# Fitting an antibody to the charged and nonpolar surface of a DUF5615 protein

Arginines beside acidic residues and nonpolar patches pose an awkward chemical problem. A binder must cover the greasy surface while offering partners to any charges it takes out of water. That was the problem at this site on a DUF5615 domain-containing protein from Chloroflexota, whose sequence here may represent a single domain. The binder was an antibody Fv.

Target sequence: MILLDHCVPRRYLRLLHEWGYDATLITEHIPADAPDRDVIALAIKLGAPLLTADLDFANILDYPPSDYGGIVVIRYEIQHEAEIDQTLQSALDDLYRDDLRGALVIVASGRYRVRR

Starting antibody: VH: DVQLQESGPSLVKPSQTLSLTCSVTGDSVTSELWSWIRKFPGNRLEYMGYVYSPTIIDYNPSLKSRISITRDTSKNQYYLDLNSVTTEDTATYYCANENYDYWGQGTLVTVSA VL: DIVLTQSPATLSVTPGNSVSLSCRASQSVFIFLHWYQQKSHESPRLLIKAASALASGIPSRFSGSGSGTDFTLSINSVETEDFGMYFCQQDSGFPSTFGGGTKLEIK

Co-folded model of the target and the binder:
């Protein structure tokens, strides 16, 4: 199950479903204006990878990757939307099982990077 | 080209259910998230909710106790049901696709005794 | 809900001049802000997607900029067909929300 942060375009619910992933919106569990600490606490509680467009979650000093079941940050660019979608799918297909645990994944147009 | 067309009653009495249909042509109702949006007198727009599948649906919390959005894949349509309407639900109702680049023409629904 | 504040409420302009319209969000919406034109008795028309991407079929005199909380729609050399209402929409937080609009009218 992948937890979607409220800043992610709702179309990613459709895409994750089409790619065969189970996903849920954070707003079904906490308010949309909840602070980042509550978002992360929920992801830990659920043992779920977090998908977000908020680059604050890429700060490893504030959000050490070892503390989470995976943090996937998309660097969304409308001009490269299809390439970003394909890259996200590849990252999830490559890493979803055991490799997302303790990982920070940054998805951009045409490439993703993993930090642990 | 995608085309969307709203249809339904133009007049609904208070406490009744407002029911609208959006007919989709040029695309499958299964291929996108489909939205309902309304515009009140005085130019205020309100996002009402979306549907993609029977389990991928969400509604504006302000409407969540009264609203239902469903689809019929065989007719290539999706629907809005808004229960227990009041005069404050008088608005022009629009259907729109996932990326908001296609909108219906809008249908004015008046709620009046 | 994320509140979008558009300013000015009304903007009077002589055709041929350029204008800028402002939209401010109560919290960051990143780049997920869209701009629409709506003329009387018409549905909204998408102009700008994701802060800066020109929608299909929209003239290049329209442009958008900004990220986070402050966004601008610019119209270079306003034409008579550009008069009408302009709305911003955020699609970062749920529910999606719209600004109160800016009316662009002939001076």
């Amino acid at each position: 199950m992948i937890l979607l942060d409220h800043c992610v375009p709702r179309r990613y619910l459709r895409l994750l479903h089409e790619w065969g992933y189970d996903a849920t919106l954070i707003t079904e569990h906490i308010p949309a204006d909840a602070p980042d600490r509550d978002v992360i606490a929920l992801a830990i509680k659920l043992g779920a990878p977090l998908l977000t467009a908020d680059l604050d979650f890429a700060n490893i000093l504030d959000y050490p990757p070892s503390d989470y079941g995976g943090i996937v940050v998309i660097r969304y660019e409308i001009q490269h939307e299809a390439e970003i979608d394909q890259t996200l799918q590849s990252a999830l297909d490559d890493l979803y099982r055991d490799d997302l645990r303790g990982a920070l994944v940054i998805v951009a147009s045409g490439r993703y990077r993993v930090r642990r | 080209d995608v085309q969307l067309q709203e249809s339904g009653p133009s007049l609904v009495k208070p406490s009744q259910t407002l029911s609208l249909t959006c007919s989709v042509t040029g695309d499958s109702v299964t291929s996108e998230l489909w939205s309902w949006i309304r515009k009140f007198p005085g130019n205020r727009l309100e996002y009402m909710g979306y549907v993609y599948s029977p389990t991928i649906i969400d509604y504006n919390p302000s409407l969540k106790s009264r609203i239902s959005i469903t689809r019929d894949t065989s007719k290539n349509q999706y629907y809005l049901d808004l229960n227990s309407v009041t005069t404050e639900d008088t608005a022009t109702y629009y259907c729109a696709n996932e990326n908001y680049d296609y909108w219906g023409q809008g249908t004015l629904v008046t709620v009046s005794a | 809900d994320i509140v979008l504040t558009q300013s000015p409420a009304t903007l009077s302009v002589t055709p041929g001049n350029s204008v800028s319209l402002s939209c401010r969000a109560s919290q960051s919406v990143f780049i997920f802000l869209h701009w629409y034109q709506q003329k009387s008795h018409e549905s909204p028309r998408l102009l700008i997607k994701a802060a800066s991407a020109l929608a299909s079929g929209i003239p290049s005199r329209f442009s958008g900029s900004g990220s986070g909380t402050d966004f601008t729609l610019s119209i270079n050399s306003v034409e008579t067909e550009d008069f009408g209402m302009y709305f911003c929409q955020q699609d970062s937080g749920f529910p999606s929300t719209f600004g109160g609009g800016t009316k662009l009218e002939i001076k």

All structures and binding effects described here came from calculation, with no laboratory measurement. Numbering runs sequentially along each chain, without an antibody numbering scheme. Antibody residues are marked VH or VL, and unmarked residues belong to the target.

In the starting model, VH faced the helix bearing Arg10, Arg11, Leu13, Arg14, His17 and Glu18. VL covered the preceding loop, including Cys7 and Pro9, and reached Ala53, Tyr76 and Ile78. Each variant was built from and compared with the current lead, the best design up to that point.

## The first hypervariable loops

VH L33Y was computed to be unfavorable. The leucine in CDR-H1 had rested against Arg10 and Arg14, whose long stems offer nonpolar surface. With tyrosine, the antibody could not be placed reliably, perhaps because a rigid ring fitted poorly there.

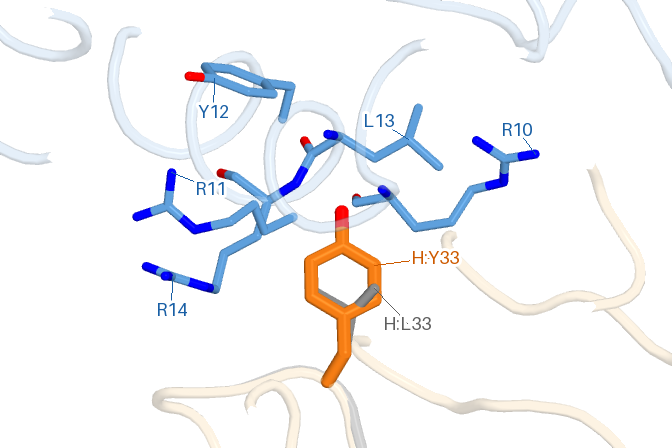
VH L33Y overlaid on the earlier pose near Arg10, Arg11 and Arg14, with the old side chain gray, the new one orange and target residues blue. These views use one predicted model apiece and draw its polar contacts as dashes; the discussion ignores those that don't recur across predictions.

Combining VL F30R with VL F32Y gave a result computed to be unfavorable. VL Phe30 had contacted Cys7 and Asp54, and VL Phe32 had covered Pro9, Ala53 and Tyr76. No dependable binding geometry emerged. Both substitutions brought polar groups to a largely nonpolar patch, though neither could be singled out.

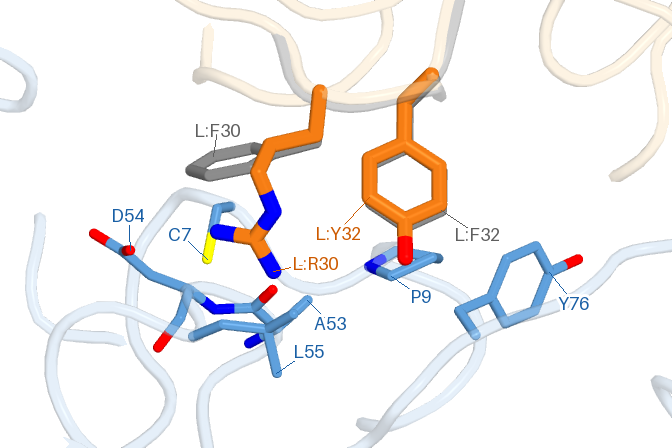
VL F30R and F32Y laid onto the earlier pose around Cys7, Pro9, Ala53, Asp54 and Tyr76.

VL F32L was computed to be strongly favorable and became the current lead. Leucine kept the Pro9 contact and exchanged Ala53 and Tyr76 for Cys7, while VL Phe30 gained contact with His6. A smaller, branched hydrophobe apparently fitted this loop better than a flat ring.

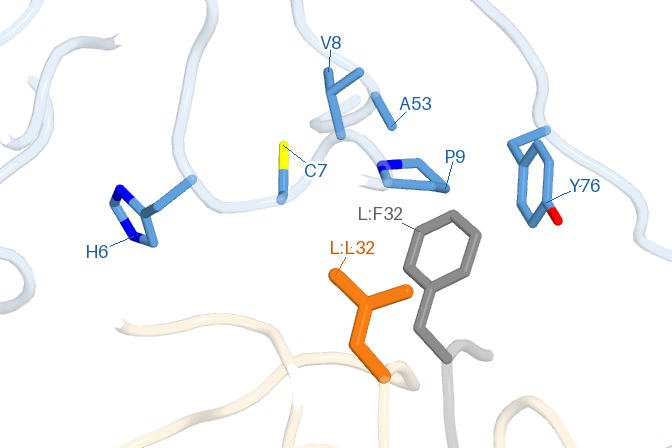
VL F32L with His6, Cys7, Val8, Pro9, Ala53 and Tyr76.

For VH E32A together with VL L32P, the computed effect was unfavorable. VH position 32 only grazed Arg14 either way, but the proline merely brushed Cys7 and Pro9, where leucine had packed. Losses elsewhere included the salt bridge from VH Glu98 to Arg11 and the VL Phe30 contact with His6. Proline's short reach was a plausible cause, although it was not tested alone.

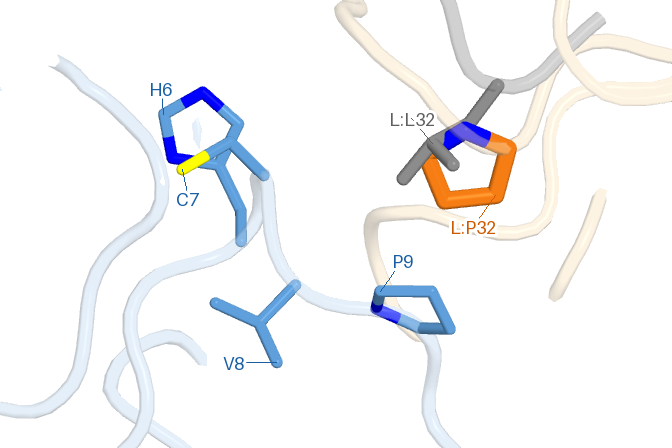
VL L32P beside His6, Cys7, Val8 and Pro9.

## The heavy chain along the helix

The pair VH Y52R and VH E98W was computed to be highly unfavorable. VH Tyr52 had lain against Arg14, His17 and Glu18, hydrogen bonding to the last, while VH Glu98 formed salt bridges with Arg11 and Arg14. The variant's placement was uncertain. Removing an acid and adding a base probably suited this arginine-rich helix poorly.

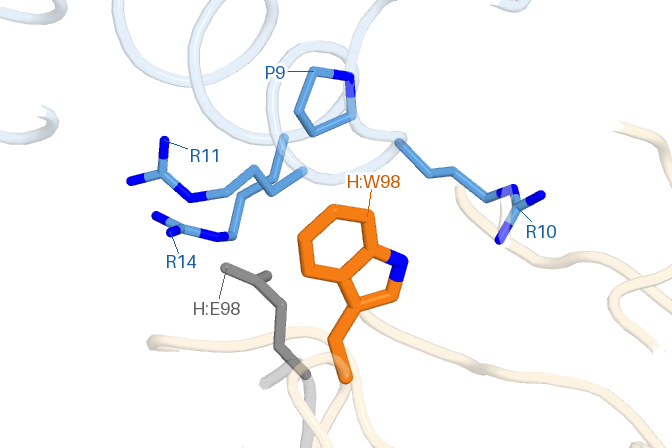
VH E98W superimposed on the earlier pose near Pro9, Arg10, Arg11 and Arg14.

VH Y50L with VH E98D was also computed to be very unfavorable, and yielded no trustworthy complex. VH Tyr50 had packed against Arg10. Aspartate preserved the charge of VH Glu98 but was a methylene shorter, so either lost reach or the missing ring could have mattered.

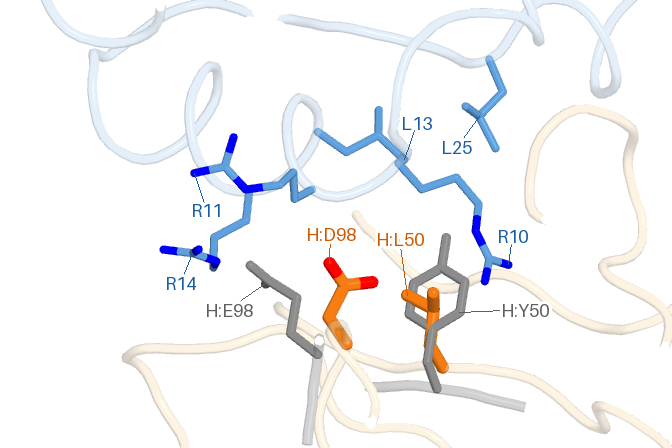
VH Y50L and E98D with Arg10, Arg11, Leu13, Arg14 and Leu25.

## CDR-L3 and the surrounding loops

VL S92G was computed to be markedly unfavorable. The serine had hydrogen bonded to the backbone of His6, which glycine hardly reached. The antibody shifted, and VL Phe30 also lost His6. In this setting, the hydroxyl seemed to help hold the orientation.

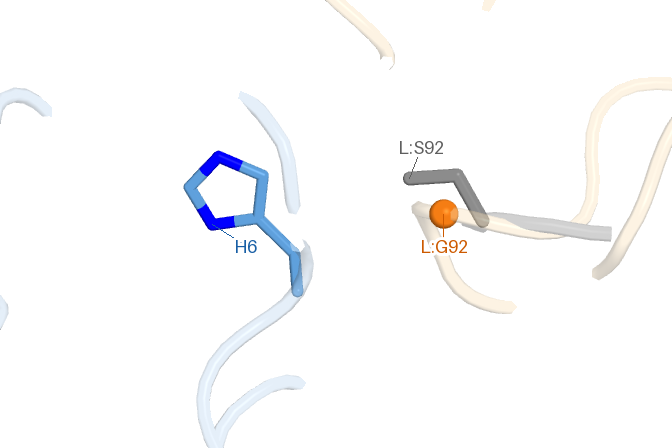
VL S92G next to His6.

Making VL D91I and VL S92F together was computed to be severely unfavorable. It removed both the salt bridge from VL Asp91 to Arg10 and the serine's bond to His6, and no convincing pose remained. Bulky hydrophobes could supply neither interaction and may have crowded the loop.

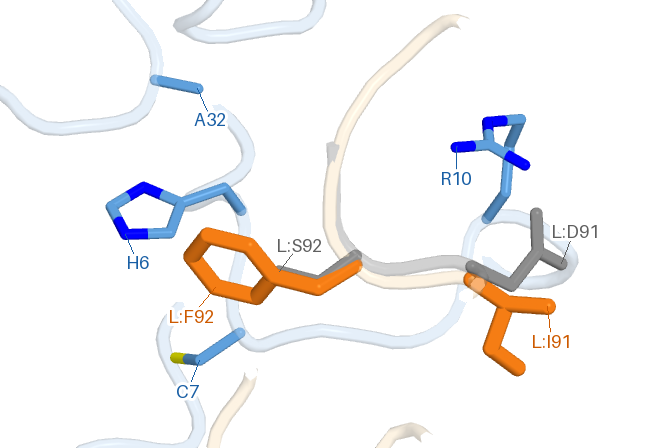
VL D91I and S92F placed on the earlier pose among His6, Cys7, Arg10 and Ala32.

The variant carrying VH Y100Q and VL Q27K was computed to be unfavorable. VH position 100 had no lasting target contact before or after. The lysine kept glutamine's contact with Asp33 and added hydrogen bonds to the backbone of Ala32 and Ala34, and VL Phe94 gained Thr27. However, VH Glu98 lost its Arg11 salt bridge, VH Tyr52 its packing on Glu18, and VL Phe30 its His6 contact. Gains at the edge evidently did not offset changes elsewhere.

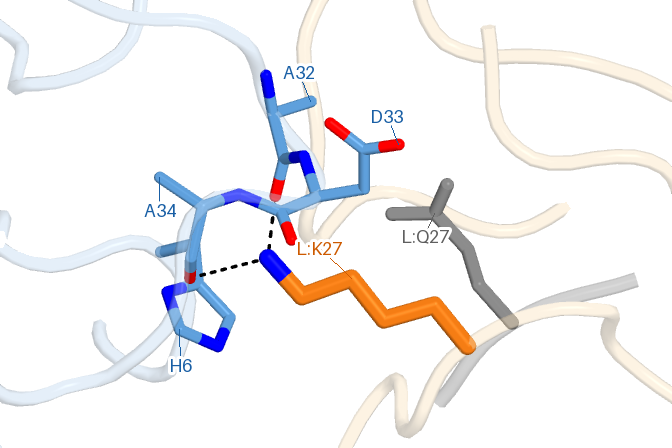
VL Q27K with His6, Ala32, Asp33 and Ala34.

VH L33V plus VL S92Y had a computed effect that was strongly unfavorable, with the binding mode left unresolved. Valine shortened the side chain that had met Arg10 and Arg14, while tyrosine put a large ring where serine had bonded to His6. Either could have spoiled the fit.

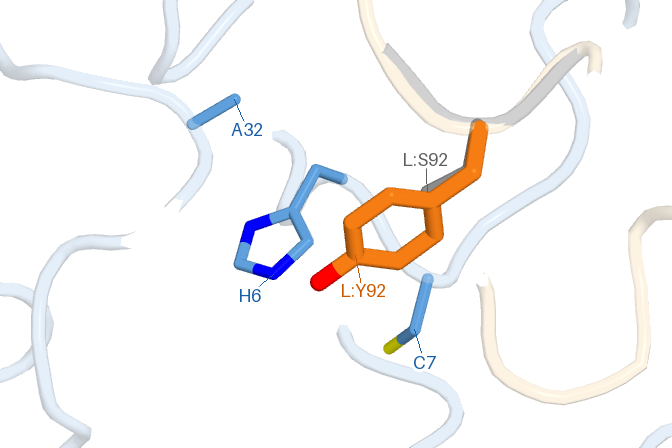
VL S92Y overlaid on the earlier pose by His6, Cys7 and Ala32.

VH N99S was computed to be very unfavorable and left the pose in doubt. The asparagine had only skimmed Arg11, so direct contacts did not explain the result. It may have helped shape the short CDR-H3 that presented VH Glu98.

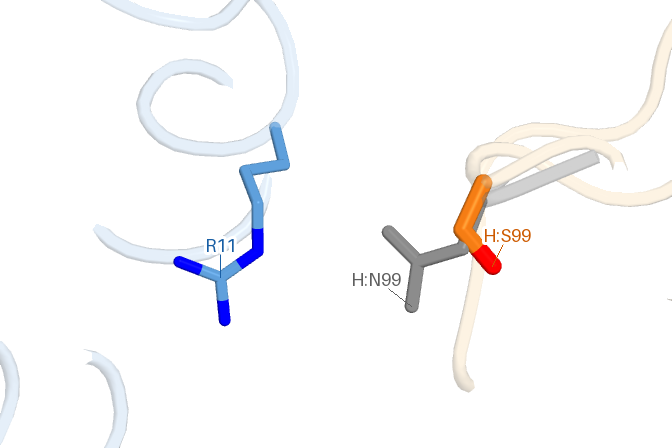
VH N99S laid onto the earlier pose beside Arg11.

## Polar positions in CDR-H2, CDR-H3 and CDR-L3

VH D58G combined with VL S92G was computed to be favorable, and both substitutions entered the current lead. VH Asp58 had sat close to the like-charged Glu28, whereas glycine made no persistent contact. VL Gly92 lightly touched His6 and Arg10. VH Tyr50 gained Leu13 and VL Phe30 moved from His6 to Ala53 and Tyr76, although VH Tyr52 stopped packing on Glu18.

Since VL S92G alone had fared badly in the same background, VH D58G made the difference, plausibly by relieving charge repulsion. Whether VL Gly92 helped in its company or was merely tolerated remained open.

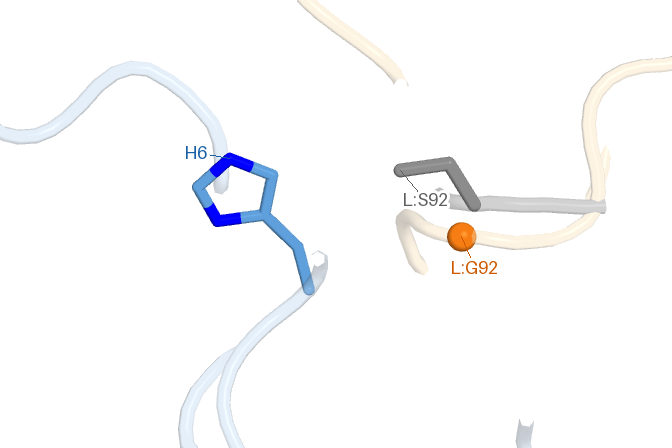
VL S92G shown with His6.

VH E98Q with the reversion VL G92S was computed to be highly unfavorable, and gave no reliable arrangement. VH Glu98 had packed against Arg11 and Arg14 and paired with the charge of Arg14, which neutral glutamine could not do. Earlier leads had accommodated VL Ser92, so suspicion fell on the lost charge, without proof.

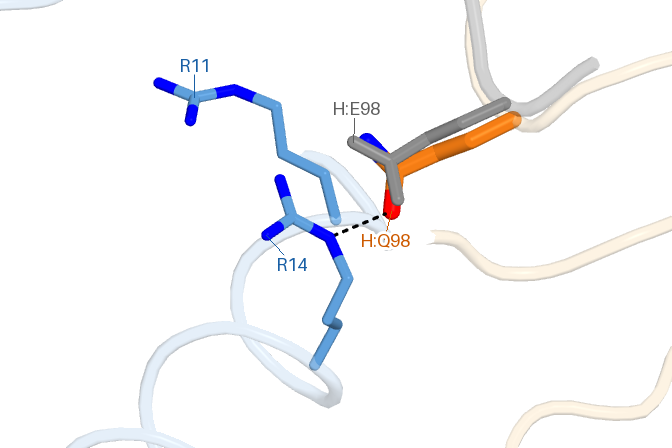
VH E98Q facing Arg11 and Arg14.

Pairing VH Y52S with VL G92Q was computed to be strongly unfavorable, and the complex could not be modelled with confidence. Serine was presumably too short to cover Arg14 and His17 and bond to Glu18 as tyrosine had. Glutamine meanwhile added bulk where glycine had lain near His6 and Arg10.

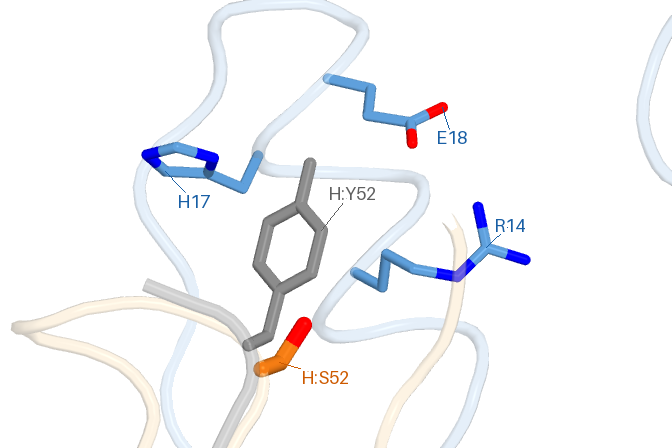
VH Y52S with Arg14, His17 and Glu18.

## Around Arg10 and His6

For VH L33S with VL S96D, the change was computed to be markedly unfavorable. VH Ser33 scarcely reached Arg14, against which leucine had packed. VL Asp96 turned a glancing contact with Arg10 into a salt bridge, but VL Asp91 lost its own bridge and VL Gly93 its backbone hydrogen bond to that arginine. VH Tyr52 regained Glu18 packing, while VH Tyr50 lost Leu13. The new acid seemed to compete with the arginine's existing partners.

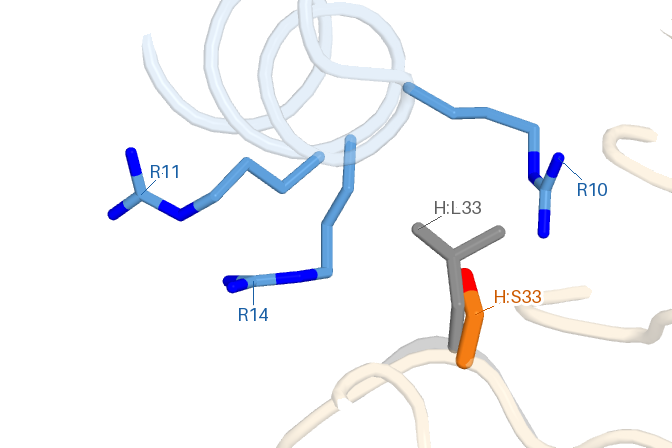
VH L33S near Arg10, Arg11 and Arg14.

VH W34R and VL V29I together were computed to be favorable, and were carried forward in the current lead. Neither original residue had contacted the target steadily. VH Arg34 still did not, and VL Ile29 just brushed His6 and Cys7. Elsewhere, new hydrogen bonds joined VH Tyr50 to Glu28, the VL Ser28 backbone to His6, and the VL Asp91 backbone to Arg10. VH Tyr50 gave up packing on Arg10, and VL Ala50 on Ile78. The benefit was probably indirect, through loop positioning, and could not be assigned to either substitution.

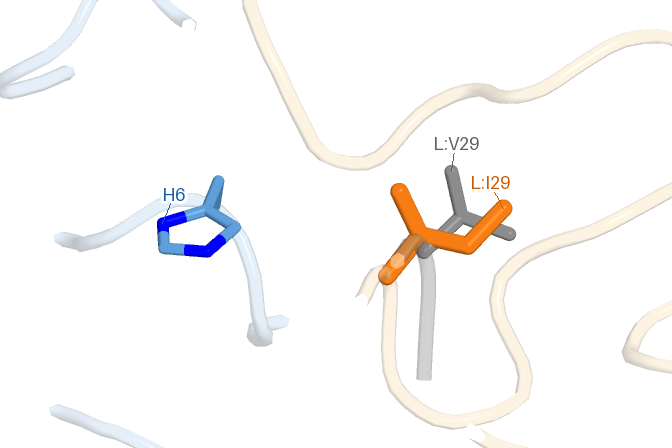
VL V29I beside His6.

VL S96M was computed to be very unfavorable. Serine had made no steady contact in this lead, whereas methionine packed against Arg10. VL Asp91 lost its packing and backbone hydrogen bond there, and VH Tyr50 lost contact with Leu25. As with aspartate, a larger residue appeared to disturb how Arg10 was held.

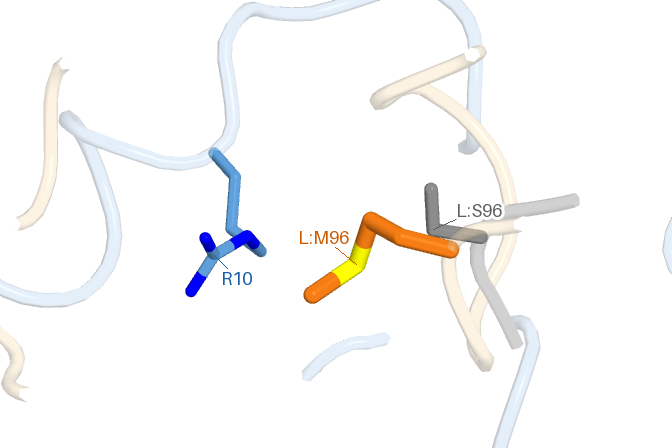
VL S96M with Arg10.

The computed outcome of VL S96R was likewise strongly unfavorable, with no credible placement of the antibody. Replacing the small serine probably crowded Arg10 again, this time adding a like charge.

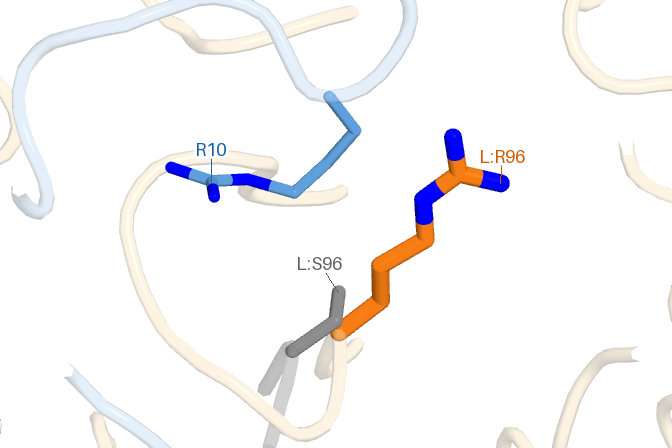
VL S96R and the target's Arg10.

## What the target asked of a binder

The best design carried VH W34R and D58G with VL V29I, F32L and S92G. It was computed to be far more favorable than the start, with a confidently predicted interface.

Final antibody: VH: DVQLQESGPSLVKPSQTLSLTCSVTGDSVTSELRSWIRKFPGNRLEYMGYVYSPTIIGYNPSLKSRISITRDTSKNQYYLDLNSVTTEDTATYYCANENYDYWGQGTLVTVSA VL: DIVLTQSPATLSVTPGNSVSLSCRASQSIFILLHWYQQKSHESPRLLIKAASALASGIPSRFSGSGSGTDFTLSINSVETEDFGMYFCQQDGGFPSTFGGGTKLEIK

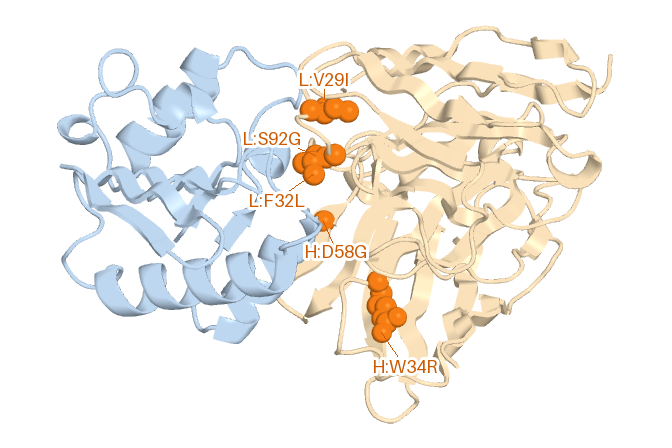
The whole final complex, with the target pale blue, the antibody pale orange and side chains that differ from the start as orange spheres.

The predictions favored giving the exposed arginines well-placed partners. Arg10 was held by the charge of VL Asp91 and the backbone of VL residues 91 to 93, with a small serine best left at VL 96. Along the helix, the preferred set was VH Glu98 pairing with Arg14, VH Leu33 against the arginine stems, and VH Tyr52 covering His17 and bonding to Glu18. VH Tyr50 and VH Ile56 covered Leu13, and VH Asn99 was worth keeping despite its slight contact. Many of these residues were changed only in pairs, so their individual importance was less certain.

Over Cys7, Val8 and Pro9, the predictions favored leucine at VL 32, with VL Phe30 and VL Ile31 supplying nonpolar surface toward Tyr76. They argued against an acid at VH 58 near Glu28, a ring at VH 33, bulk at VL 92 or VL 96, and added contacts that displaced the existing partners of Arg10.